Reading the interface between a nanobody and Group-specific protein

The starting design is a nanobody (VHH) of 119 residues, modelled against a target called Group-specific protein. All structures and outcomes here are computed predictions, and experiments might show something different.

Target sequence: MNHFVLNAFIDRETKVGYSKGDMYESNDSERIAFLIEKGFLKGNKEISTFPKHTGGGWYELSNGEKVQGKEEAMSAEQSLRGNES

Starting design: EVQLVESGGGLVQPGRSLTLSCAASGFPVINDRMGWYRQAPGKQRELVAAIDRGGTEYADSVKGRFTISRDNAKNSIYLQMNSLRPEDTALYYCARSLPDLGDIYTAYWGQGTQVTVSS

Numbering runs sequentially along each chain and follows no antibody scheme. The binder engages through both its framework and its CDR3 loop. In the framework, Arg45 and Leu47 pair backbone to backbone with target Gly17 and Lys15, Gln44 rests on target Val16, and Tyr37 and Trp109 lie against target Ile10. Glu57, in CDR2, forms a salt bridge with target Lys15.

In CDR3, Asp103, Tyr105 and Ala107 make backbone hydrogen bonds with target Arg12, Ile10 and Ala8, respectively. Binder Ile104 nestles among target Phe9, Leu35 and Phe40, while binder Asp100 and Leu101 reach Lys38 and Phe34 on a target helix. Each round mutates the incumbent, meaning the best design so far.

1. Ala95Leu with Thr106Ile seems to diminish predicted affinity, so the starting design stays. At the base of CDR3, Ala95 has no steady contact, whereas leucine reaches target Ile10. Ile106 settles on target Phe40, which threonine only grazes. Binder Arg45 gains a contact with target Gly17, but binder Leu47 loses its backbone bond to target Lys15. The added packing may come at the expense of backbone pairing, though neither mutation can be blamed alone.

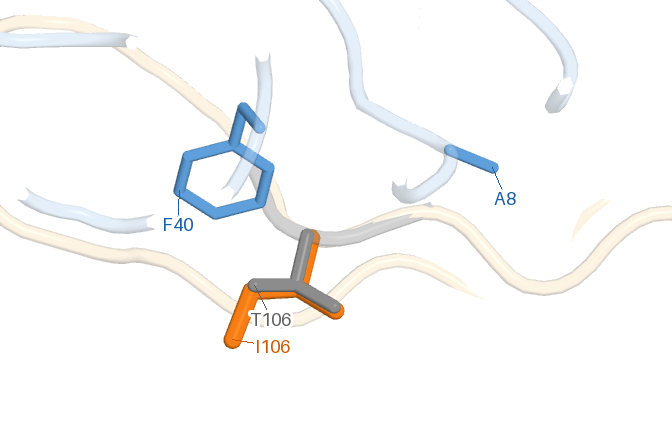
Thr106Ile beside target Ala8 and Phe40, with the old side chain gray, the new one orange and target residues blue. Here and below, any dashes link polar atoms that lie close in one sampled model; only those that persist from model to model count as bonds in the text.

2. The predicted effect of Leu101Ile with Thr106Glu on binding is about neutral, and the incumbent is kept. Isoleucine covers target Phe34 as leucine does, and Glu106 only brushes target Ala8. A conservative swap and a peripheral one plausibly leave little for the interface to respond to.

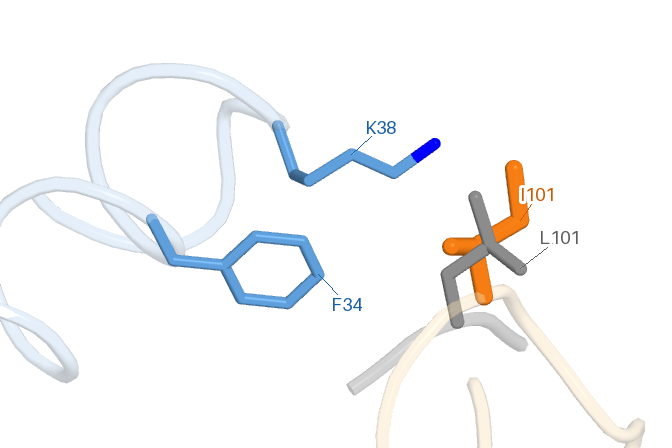
Leu101Ile with target Phe34 and Lys38.

3. From what the model says, Ala95Phe likely diminishes binding greatly, and it is dropped. The variant cannot be placed reliably on the target, so there are no new contacts to read. Since leucine here already reaches target Ile10, a phenyl ring probably overfills the space that alanine leaves.

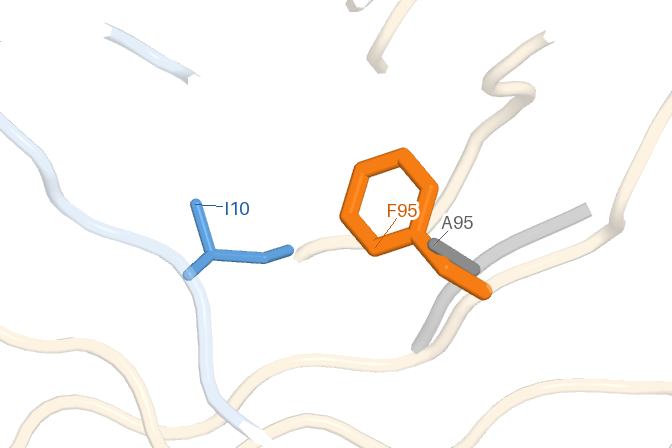
Ala95Phe with target Ile10.

4. The modelled grip of the Asp103Glu and Ile104Lys variant loosens sharply, and the incumbent stands. No trustworthy pose emerges. Glutamate lengthens an acid already near target Glu13, while lysine brings a charge to the spot where isoleucine meets target Phe9, Leu35 and Phe40. Burying that charge looks especially costly, but the pair does not separate the two effects.

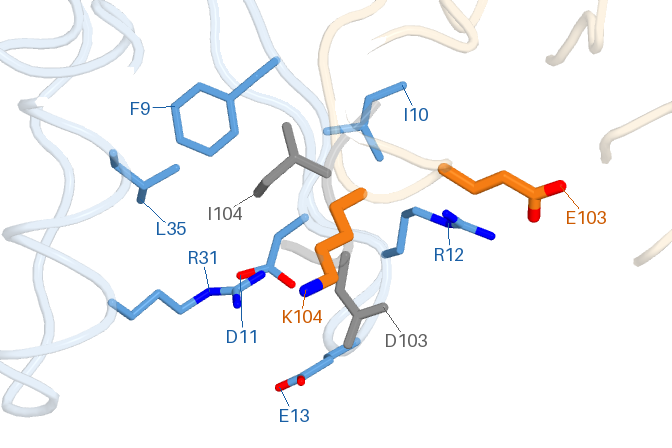
Asp103Glu and Ile104Lys, laid onto the incumbent's pose, with target Phe9, Arg12, Glu13, Arg31 and Leu35.

5. For Asp103Gly with Thr106Ala, predicted binding moves in neither direction, and neither mutation is kept. Glycine preserves the backbone bonds to target Arg12 and Arg31 and removes the like charge beside target Glu13. Binder Ala106 and Asp100 now lean on target Phe40. Position 103 appears to work mainly through its backbone.

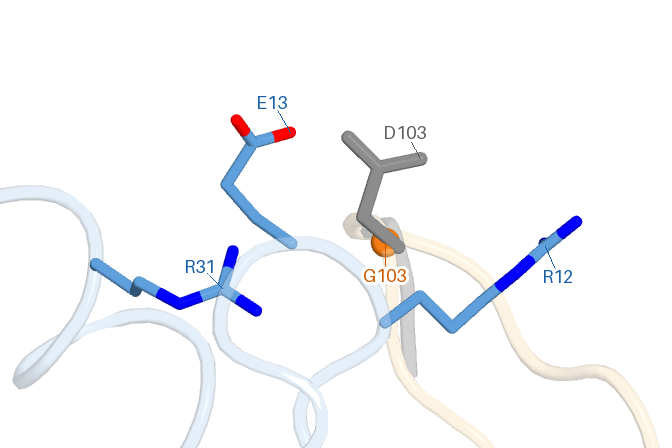
Asp103Gly with target Arg12, Glu13 and Arg31.

6. Ala107Leu seems to cut computed affinity severely and is set aside. Alanine bonds to the backbone of target Ala8 and fits against target Ala8, Phe9 and Ile10, but the leucine variant has no dependable placement. Paired backbones sit close together, which probably leaves room for little more than a methyl group here.

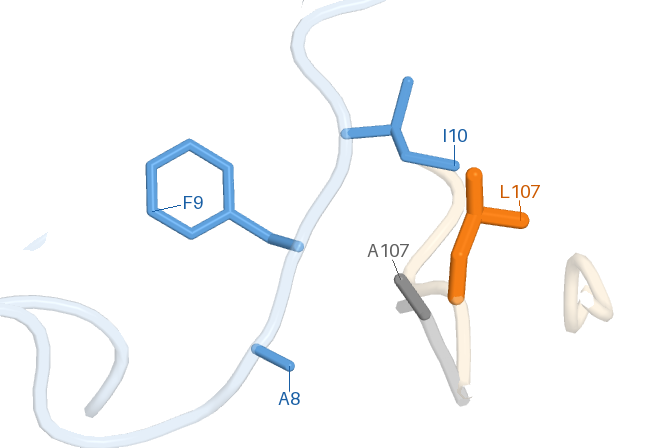
Ala107Leu, laid onto the incumbent's pose, with target Ala8, Phe9 and Ile10.

7. The effect of Asp103Gly with Tyr105Asn on modelled binding is roughly neutral, so the incumbent remains. Asparagine gives up tyrosine's packing on target Ile10, but keeps the backbone bond to it and adds a hydrogen bond to target Arg12. Gly103 holds on to target Arg12 while losing target Arg31, and binder Asp100 and Ile104 gain backbone hydrogen bonds with target Arg12. These polar gains may offset the missing ring.

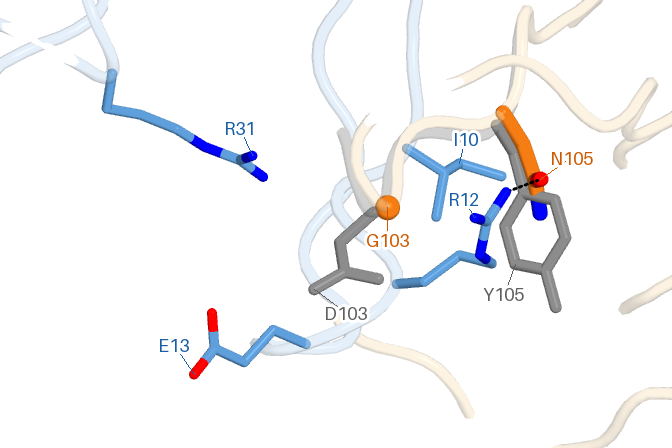
Asp103Gly and Tyr105Asn with target Ile10, Arg12, Glu13 and Arg31.

8. According to the model, Ile104Ala likely weakens binding, and it is not adopted. Alanine still touches target Phe40 but falls short of target Phe9 and Leu35, and binder Ala107 loses its packing on target Ala8. A new salt bridge from binder Asp103 to target Arg31 apparently cannot repay the lost hydrophobic contact.

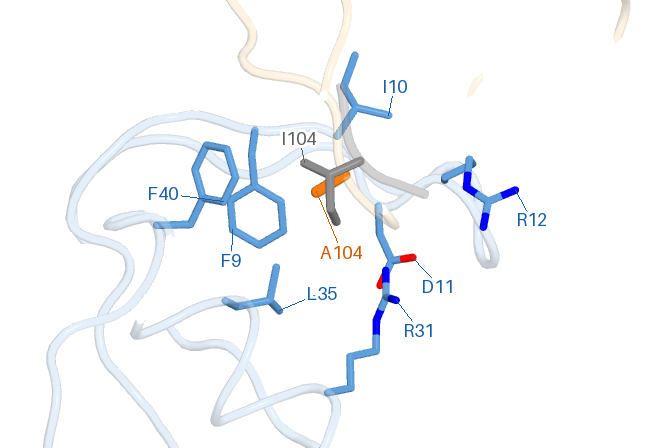
Ile104Ala with target Phe9, Arg31, Leu35, Phe40 and their neighbours.

9. With Ala107Phe, the predicted grip on the target loosens drastically, and the incumbent holds. Alanine's close fit against target Ala8, Phe9 and Ile10 gives way to an uncertain pose. An aromatic side chain fares like the aliphatic leucine, which points to size as the difficulty.

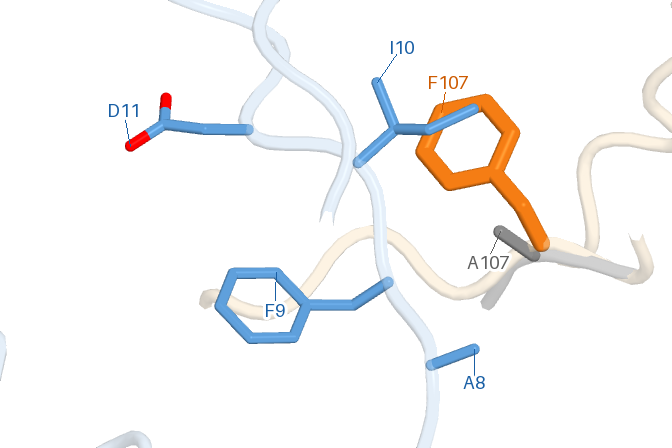
Ala107Phe, laid onto the incumbent's pose, with target Ala8, Phe9, Ile10 and Asp11.

10. For Glu57Trp with Ala95Trp, the direction of predicted binding is steeply downward, and both are discarded. The model finds no convincing complex. Trp57 cannot form glutamate's salt bridge with target Lys15, and Trp95 is even larger than the phenylalanine of round 3. Crowding at binder position 95 could suffice, so the worth of the salt bridge stays unknown.

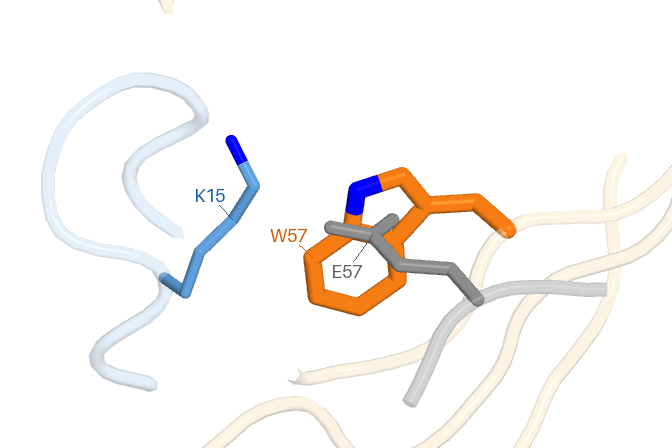
Glu57Trp with target Lys15.

11. Leu101Glu with Asp103Gly seems to enhance predicted affinity, and this variant becomes the incumbent. Position 101 trades packing on target Phe34 for a salt bridge with target Lys38. Gly103 keeps the backbone bonds to target Arg12 and Arg31 without putting an acid near target Glu13. Earlier pairs containing Asp103Gly are neutral, which hints that the bridge matters, but neither mutation is tested alone.

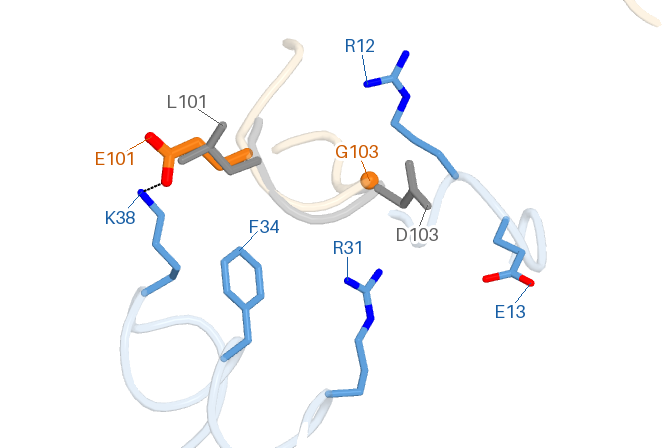
Leu101Glu and Asp103Gly with target Arg12, Glu13, Arg31, Phe34 and Lys38.

12. The computed effect of Gly102Tyr with Tyr105Phe on binding is negative, so the round 11 design stays. Phe105 reproduces tyrosine's contacts with target Ile10 and Arg12. Tyr102 lies on target Phe34 but lacks glycine's backbone bond to target Arg31. Binder Glu101 also loses its bridge to target Lys38, and binder Ile104 its contact with target Arg31. This suggests, without proving, that bulk at 102 rearranges the loop.

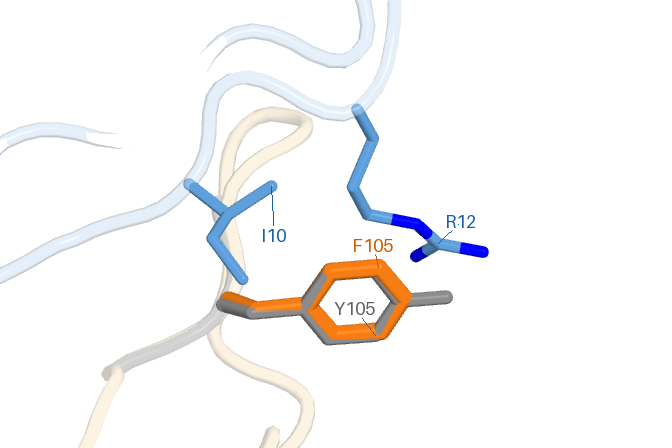
Tyr105Phe with target Ile10 and Arg12.

13. From what the model says, Asp100Ile with Ala107Ile likely diminishes binding by a wide margin, and neither is retained. The pose is too uncertain to interpret. Ile100 cannot make aspartate's salt bridge with target Lys38, but rounds 6 and 9 suggest that enlarging binder Ala107 could be enough to explain the result.

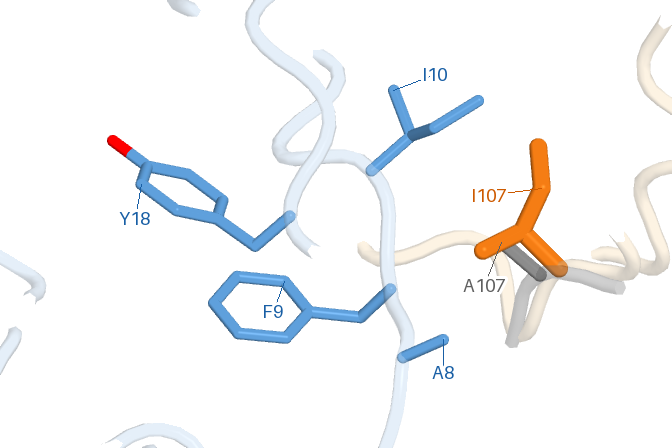
Ala107Ile with target Ala8, Phe9, Ile10 and Tyr18.

14. The predicted grip of the Asp100Phe variant tightens, and the mutation joins the incumbent. Aspartate's salt bridge with target Lys38 is replaced by a ring lying against that lysine and target Phe40. Binder Glu101 gains packing on target Phe34, and binder Thr106 on target Phe40. Lysine has a long nonpolar stem, so with Glu101 already pairing its charge, a ring may suit it better than a second acid.

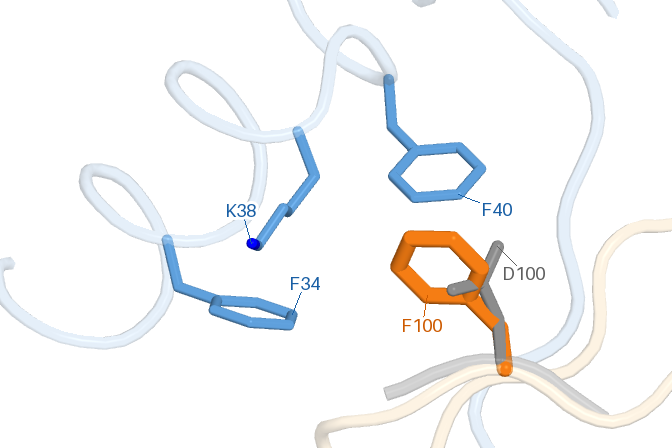
Asp100Phe with target Phe34, Lys38 and Phe40.

15. For Asn31Tyr, computed binding shows no real shift, and the incumbent is unchanged. This position in the binder's CDR1 makes no lasting target contact with either side chain, which probably explains the indifference.

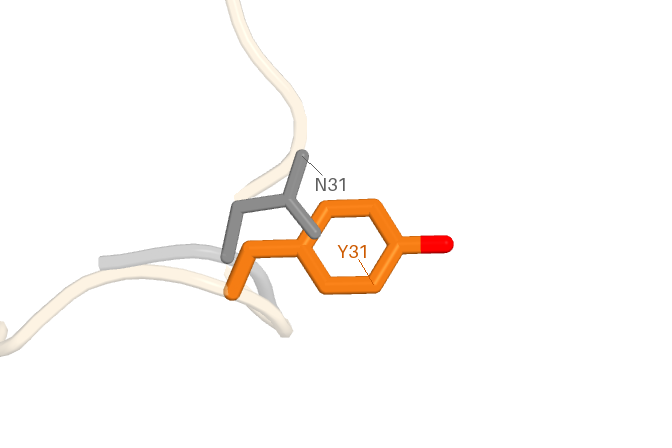
Asn31Tyr, with no target residue close enough to be drawn.

16. Ser97Thr with Thr106Glu seems to lower modelled affinity, and both are left behind. Thr97 presses on target Ile10, which serine only skims, and Glu106 takes over threonine's contact with target Phe40. No lost contact explains the decline. Thr106Glu is tolerated in round 2, so crowding at 97 is possible, but so is a penalty for charge now that 106 lies against a ring.

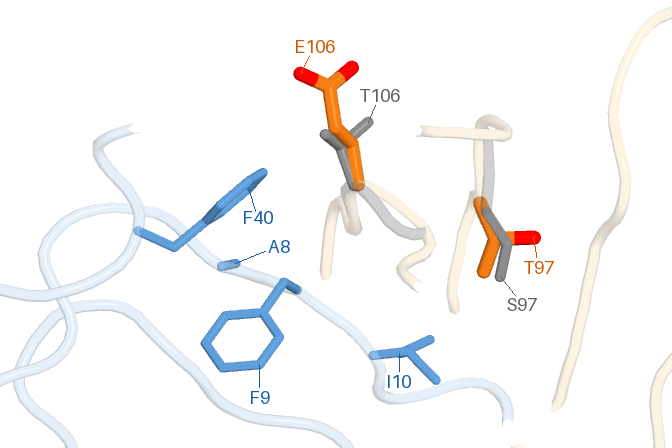
Ser97Thr and Thr106Glu with target Ala8, Phe9, Ile10 and Phe40.

17. The effect of Phe100Tyr with Thr106Ile on predicted binding is about neutral, so the incumbent continues. Tyrosine covers target Lys38 and Phe40 as phenylalanine does, and isoleucine keeps threonine's contact with target Phe40. Both seem to be equivalent ways of doing the same packing.

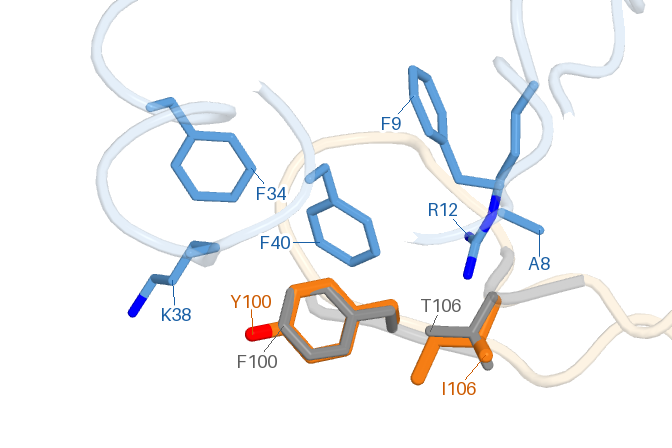
Phe100Tyr and Thr106Ile with target Ala8, Phe34, Lys38, Phe40 and their neighbours.

18. By the model's account, Gly102Phe likely diminishes binding, and glycine stays. The backbone bond to target Arg31 survives, and the ring adds contacts with target Glu30, Arg31 and Phe34. Yet binder Glu101 loses its salt bridge with target Lys38, as in round 12. Both aromatics at 102 coincide with this loss, suggesting that the bridge is worth more than their packing.

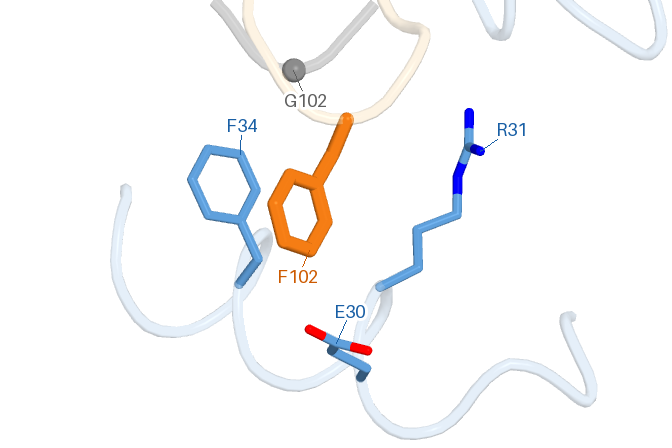
Gly102Phe with target Glu30, Arg31 and Phe34.

The best design overall is that of round 14, carrying Asp100Phe, Leu101Glu and Asp103Gly. It is predicted to bind far better than the start, and its interface is modelled with confidence.

Final design: EVQLVESGGGLVQPGRSLTLSCAASGFPVINDRMGWYRQAPGKQRELVAAIDRGGTEYADSVKGRFTISRDNAKNSIYLQMNSLRPEDTALYYCARSLPFEGGIYTAYWGQGTQVTVSS

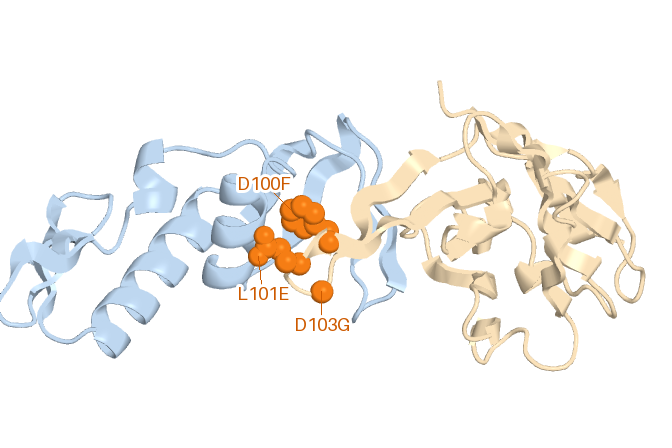
The final complex, with the target pale blue, the binder pale orange and the side chains that differ from the start as orange spheres.

The predictions favor a binder that pairs its backbone with two stretches of this target: framework Arg45 and Leu47 with target Gly17 and Lys15, and CDR3 positions 103, 105 and 107 with target Arg12, Ile10 and Ala8. Near target Ile10, they favor alanine at binder positions 95 and 107. Position 104 does best with a sizeable hydrophobic side chain, here isoleucine, reaching target Phe9, Leu35 and Phe40. Around target Lys38, the preferred arrangement is an aromatic ring at binder 100 and glutamate at 101, followed by glycines at 102 and 103.

Binder positions 105 and 106 look more permissive, although they are only varied alongside other mutations. The changes to avoid are bulk at 95 or 107, a ring at 102, and a small or probably a charged residue at 104. Extra packing appears to help only when the backbone pairing and a salt bridge to target Lys38 survive it.